# A minibinder on the helical face of a DUF7344 protein

The surface we are looking at belongs to the DUF7344 domain-containing protein of Haladaptatus halobius. Helices from both ends of its chain formed a hydrophobic patch with charged edges, and a 74-residue minibinder covered it with two helices of its own. Every structure and binding effect here was computed, and none was measured.

Target sequence: MTLCKHTTHDIPVDALMKVLTDPCRRTVLSYLRTKDTDIAILDELAGYVQNNVEAIRSHYQAQIVLVHQHLPALADHRLIEYDTRHQTIRYRESTVGEAFLKVTAQGE

Starting binder: QSEEELEEEVRAVIMVYRNAKRLVERERAEGTLSEDEGEFFEYFKEQVKIALRGAYDNISDEELRRQIEEVLAE

Modelled complex:
Amino acid sequence: MTLCKHTTHDIPVDALMKVLTDPCRRTVLSYLRTKDTDIAILDELAGYVQNNVEAIRSHYQAQIVLVHQHLPALADHRLIEYDTRHQTIRYRESTVGEAFLKVTAQGE
Amino acid sequence: QSEEELEEEVRAVIMVYRNAKRLVERERAEGTLSEDEGEFFEYFKEQVKIALRGAYDNISDEELRRQIEEVLAE
């Protein structure tokens, strides 16, 4: 196994709170976390967000906010890996992130 | 799920909660806590309490039970 550095590092909880105050970002991570695979393409993620985030009214709007706002924010905090060239998104599992998402998923 | 796995999950949840609470308290004292952040923390706190109540009867470690009780009282 190659060195898997990103699976042994946790996000600071204060950064997690700030990033995940936004419900669209929580919806994105919940989707990625529960997929059978750990990778999604932008088009499928945009469709999910459109169907599950009340403020998002169209597939086009979903793509715009994901590409320009939410995916960069999640990637900056290492909650996902976002390959803008291939338009692919990979979930980054962490102990802190999992604890947070498990708890909040039961309430949403 | 084994009791050891449950205890590890509970410890992680408590750690995340305590750090989130510390952030919110700091931002409130500084005057930088947004209304959205405060509302989200209160929702998060309630979800933590629900999870800990559900786990409590299955935890035998006395120190961990005490920590759960502390969170539930908050």

A script chose the substitutions, applying each trial to the best design so far, which I will call the template.

## The central patch and its charged edge

The first trial was p.Phe41Leu, in binder helix 2. Compared with the template, it showed a large loss of predicted affinity. Phe41 had rested on target Met17, and the leucine variant could not be placed reliably. Perhaps the smaller side chain could not replace the broad contact between ring and methionine.

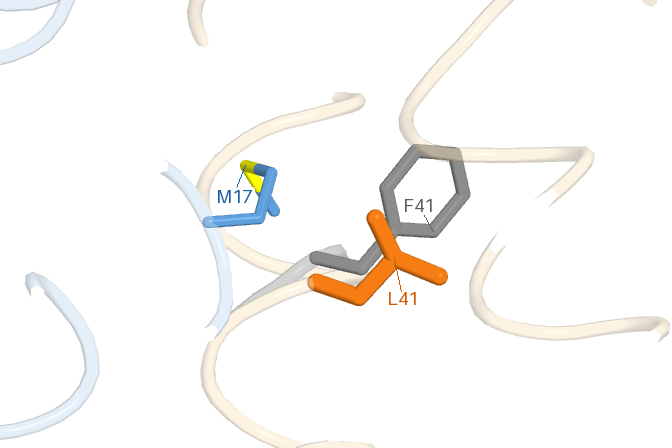
Here is p.Phe41Leu, with the old side chain in gray, the new in orange and target Met17 in blue. These views use one predicted model apiece and draw its polar contacts as dashes; a bond that most other predictions lack is treated as absent in the text.

Next, p.Glu37Ser, in the same helix, weakened modelled binding. Glu37 had formed a salt bridge with target Lys18, which a short, neutral serine cannot do. That loss probably mattered, although the variant's position was uncertain.

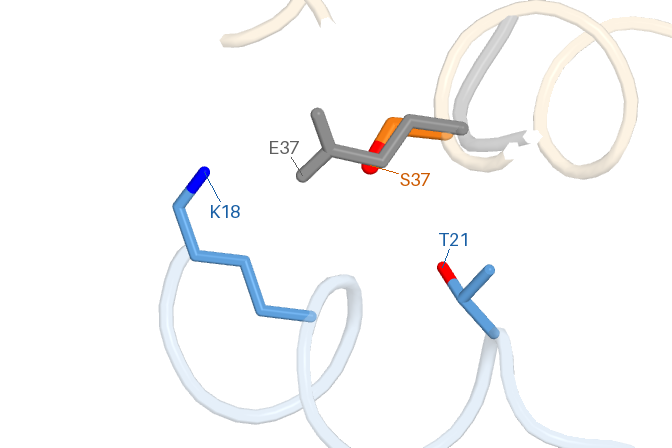
p.Glu37Ser beside target Lys18 and Thr21.

In predicted binding, p.Asn19Arg in helix 1 made the binder superior to the template, and it was kept. Both side chains lay against target Val13, so the contacts did not explain the gain.

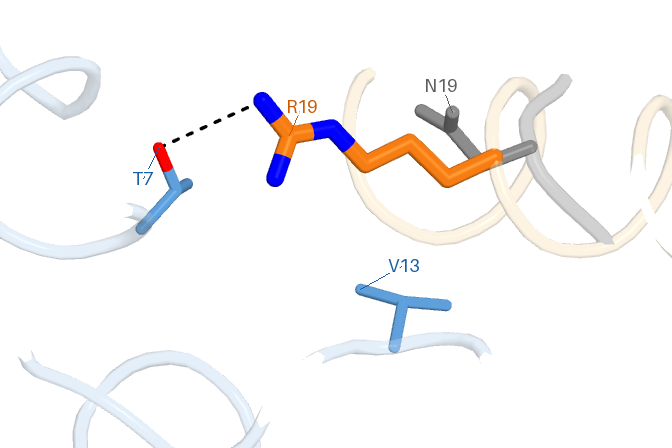
p.Asn19Arg with target Thr7 and Val13.

Then came p.Arg19Phe with p.Phe40Thr. The computed verdict was a greatly impaired binder, with no dependable docking position. Arg19 had touched target Val13, while Phe40, in helix 2, had nestled among target Met17, Leu20, Thr21, Arg26, Phe100 and Thr104. Threonine would fill little of that space, but either substitution could have done the damage.

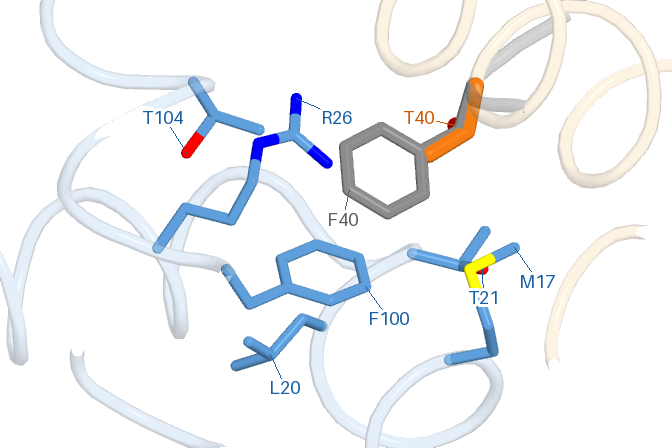
p.Phe40Thr, overlaid on the earlier pose, among target Met17, Leu20, Thr21, Arg26 and Phe100.

Introduced together, p.Ala20Phe and p.Phe44Met produced a large loss in predicted binding and no convincing complex. Ala20 in helix 1 had met target Met17, and Phe44 in helix 2 had covered target Phe100, Val103 and Thr104. Crowding at the first site or a missing ring at the second might explain it.

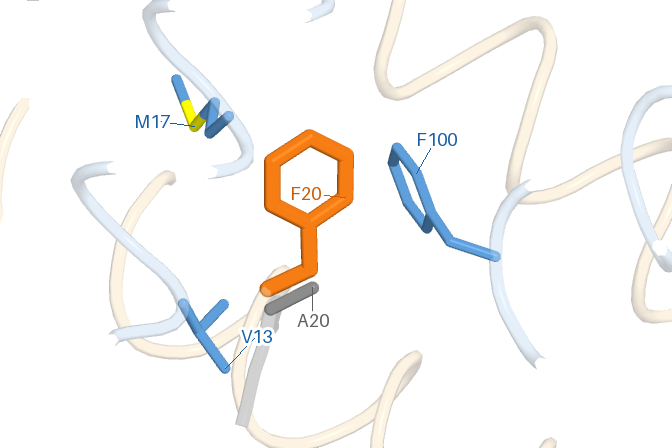
p.Ala20Phe near target Val13, Met17 and Phe100.

## Around the rim

Versus the template, the variant with p.Ala12Val and p.Gln47Tyr was predicted to be much the weaker binder. In helix 1, Ala12 had grazed target Leu3 and Ala99, whereas valine met Thr95. In helix 2, tyrosine lay on target Val103, Gln106 and Gly107 but lacked Gln47's hydrogen bonds to the last two. Binder Phe40 and Phe44 also left target Thr104, suggesting that helix 2 sat less well.

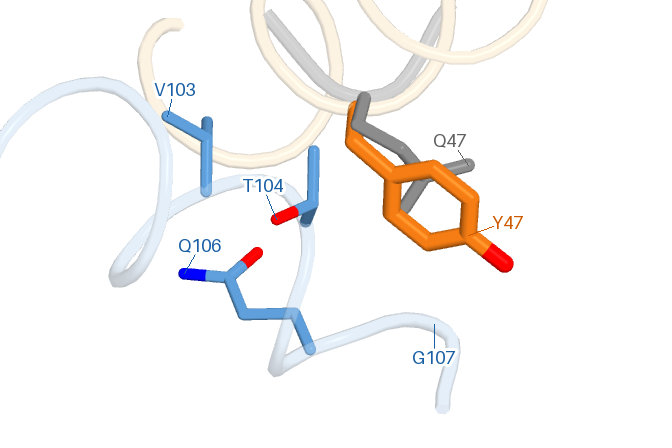
p.Gln47Tyr with target Val103, Gln106 and Gly107.

Compared with the template, the binder carrying p.Glu27Asp in helix 1 lost predicted affinity. Aspartate kept the charge but, one carbon shorter, apparently could not sustain the salt bridge to target Lys18. The bridge from binder Arg26 to target Asp14 disappeared too.

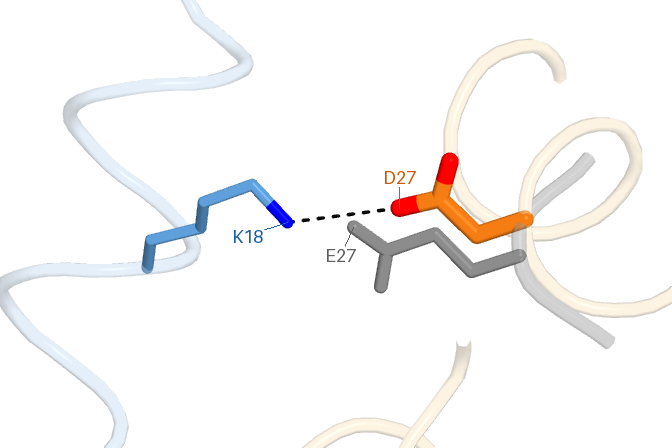
p.Glu27Asp and target Lys18.

The pair p.Leu23Met and p.Gln47Lys strengthened modelled binding, and both entered the template. Met23, in helix 1, retained leucine's contacts with target Asp14 and Met17. Lys47 exchanged glutamine's contacts for packing against target Thr104, while binder Glu9 settled against target Lys102. This trial alone could not divide the credit.

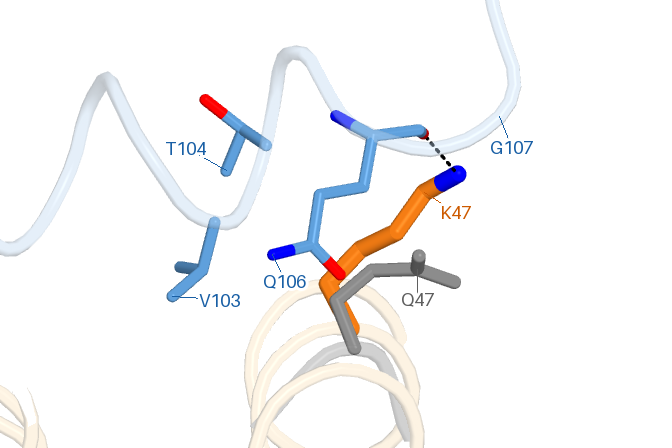
p.Gln47Lys beside target Val103, Thr104, Gln106 and Gly107.

In predicted binding, p.Glu27Lys with p.Phe40Gln made the binder far inferior to the template. No trustworthy arrangement emerged, leaving us two plausible causes. One substitution put a positive charge where glutamate had paired with target Lys18, and the other put a polar amide where a ring had met target Leu20, Phe100 and their neighbours.

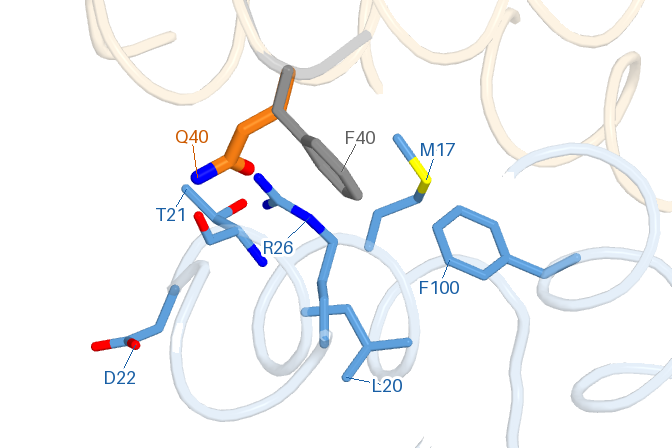
p.Phe40Gln, overlaid on the earlier pose, among target Met17, Leu20, Thr21, Arg26 and Phe100.

## Along the target's C-terminal helix

Next came p.Tyr43Ser with p.Val48Ala, both in helix 2. The computed verdict was an improved binder, which became the template. Serine gave up tyrosine's contact with target Thr104, and residue 48 still only brushed target Val103. Meanwhile, binder Phe40 and Phe44 reached Thr104, and binder Lys47 hydrogen-bonded to its backbone. Trimming one or both side chains may have let the helix settle closer.

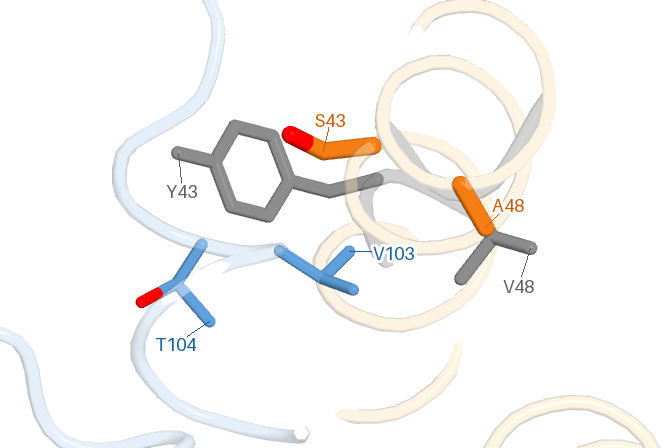
p.Val48Ala and p.Tyr43Ser with target Val103 and Thr104.

Introduced into helix 1 of that template, p.Val16Leu produced a gain in predicted binding and was carried forward. Valine had touched target Val13, whereas leucine reached target Met17, Ala99 and Phe100, its extra length presumably filling the hydrophobic patch better. Binder Glu8 also gained a hydrogen bond to target Thr95, although binder Ala20 and Phe40 lost touch with target Met17.

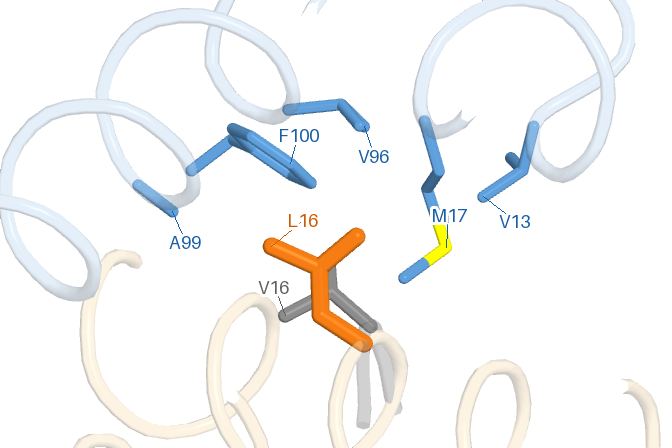
p.Val16Leu among target Val13, Met17, Ala99 and Phe100.

Versus the new template, p.Phe40Tyr was expected to be the weaker binder. Both rings touched target Thr21, Arg26 and Phe100, so the contacts offered no reason. Possibly the added hydroxyl was costly to bury.

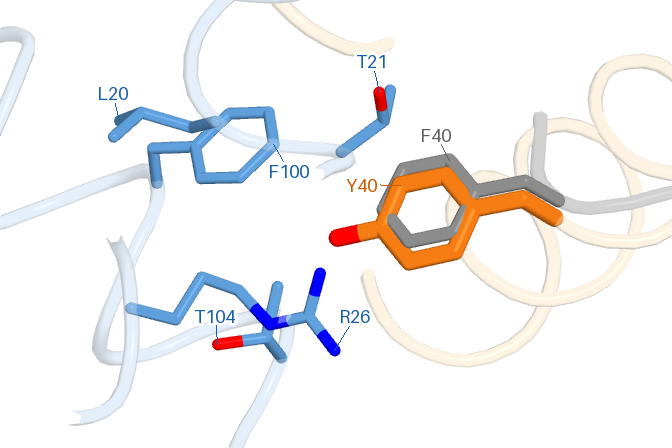
p.Phe40Tyr with target Thr21, Arg26 and Phe100.

Compared with the template, the reversion p.Lys47Gln showed a large loss of computed affinity. Lysine had lain along target Val103, Thr104 and Gln106, hydrogen-bonding to the Thr104 backbone. Glutamine bonded to the backbone of target Gly107 instead, and binder Glu8 and Glu9 lost their packing against target Thr95 and Lys102. Here position 47 was isolated, and I would infer that lysine helped seat the whole binder.

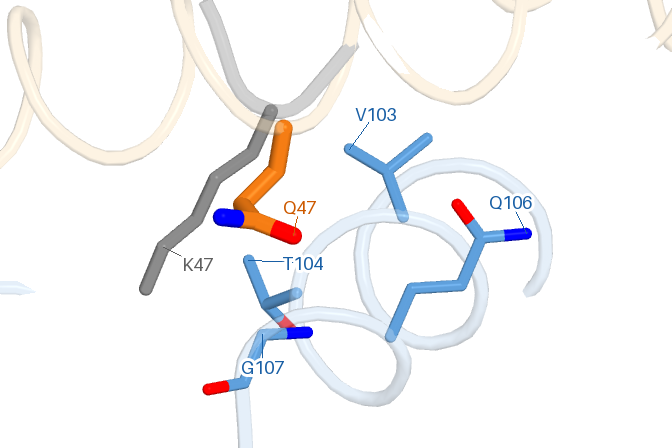
p.Lys47Gln beside target Val103, Thr104, Gln106 and Gly107.

## Across both sides of the patch

Together, p.Met15Val and p.Ile50His left predicted binding about unchanged, and neither was kept. In helix 1, valine lost methionine's contacts with target Val13 and Val96, while residue 50 in helix 2 still only skimmed target Gln106. Binder Leu16 picked up target Val96, perhaps compensating.

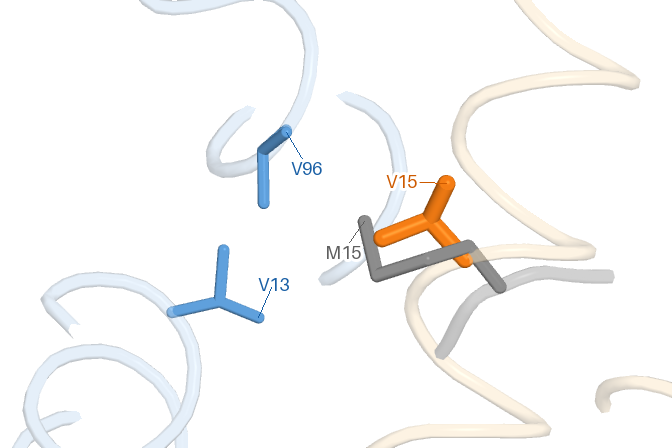
p.Met15Val near target Val13 and Val96.

In modelled binding, p.Met23Arg with p.Ala51Val made the binder far inferior to the template. Met23 had rested on target Asp14 and Lys18. Arginine hydrogen-bonded to the Asp14 backbone but brought its positive charge near Lys18. In helix 2, Val51 added target Lys102 and Val103 to alanine's contact with Gln106. Repulsion, crowding or both may have outweighed the new contacts.

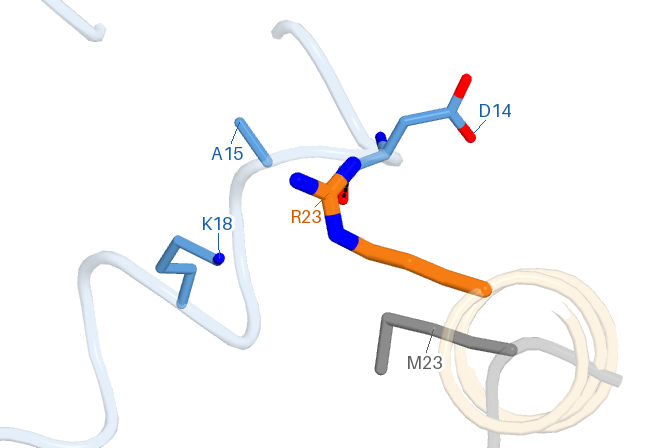
p.Met23Arg with target Asp14, Ala15 and Lys18.

Introduced alone, p.Leu16Tyr produced a large loss in predicted binding. Tyrosine kept target Ala99 and Phe100 but traded Met17 for Val13 and Val96, and binder Glu8 lost its hold on target Thr95. Valine, it seems, had been too small here, and tyrosine too bulky or polar.

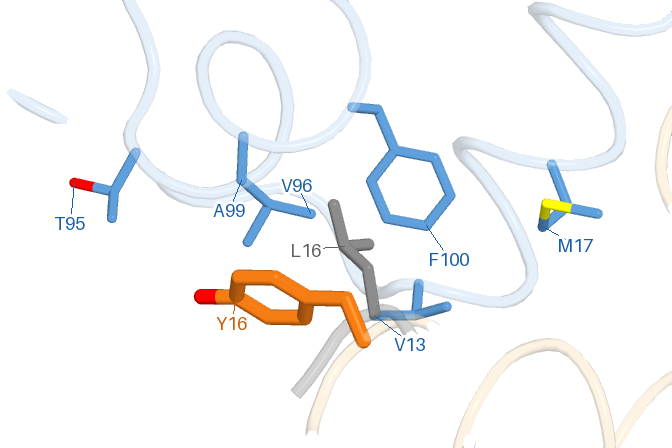
p.Leu16Tyr among target Val13, Met17, Val96, Ala99 and Phe100.

Versus the template, p.Ala51Tyr was predicted to be much the weaker binder. Alanine had sat against target Gln106, but tyrosine turned up at target Met17 and Lys18, with the binder docked differently. The original arrangement probably had no room for the ring.

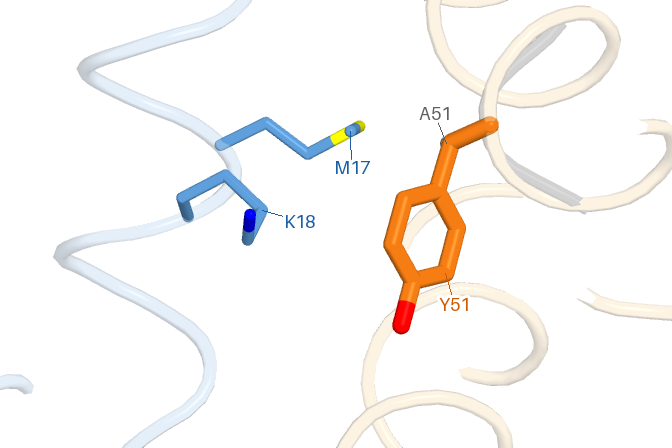
p.Ala51Tyr beside target Met17 and Lys18, with the old binder overlaid on the new pose.

## What this surface asks of a binder

The best design carried p.Val16Leu, p.Asn19Arg, p.Leu23Met, p.Tyr43Ser, p.Gln47Lys and p.Val48Ala. It was predicted to bind far better than the starting binder, through a confidently modelled interface.

Final binder: QSEEELEEEVRAVIMLYRRAKRMVERERAEGTLSEDEGEFFESFKEKAKIALRGAYDNISDEELRRQIEEVLAE

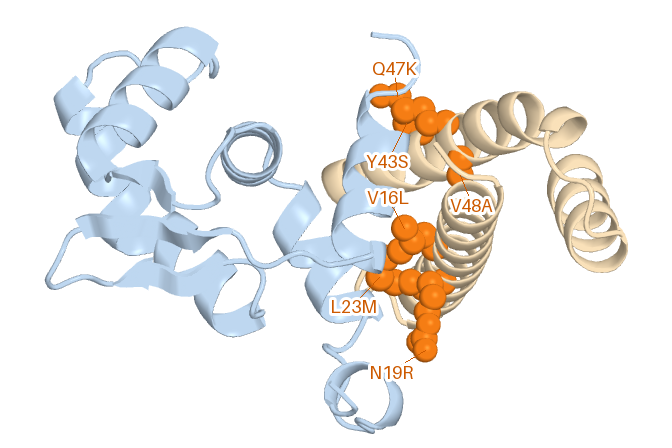
The final complex, with the target pale blue, the binder pale orange and the substituted side chains as orange spheres.

The predictions favored a hydrophobic centre, with phenylalanines at binder positions 40, 41 and 44 and leucine at 16, covering target Met17, Thr21, Phe100 and Val103. Even modest changes at 40 and 41 were penalized, whereas 44 was never tested alone.

At the edge, they favored glutamates at binder positions 27 and 37 to reach target Lys18, lysine at 47 against target Thr104, and arginine at 19, which in the final model paired with target Asp14. Small residues at binder positions 43 and 48, and methionine at 23, had support only from paired trials.

Finally, the predictions argued against shortening those glutamates, against tyrosine at binder positions 16 or 51 and, less certainly, against positive charge near target Lys18. Side chains that fitted seemed to matter more than side chains that simply touched more of the target.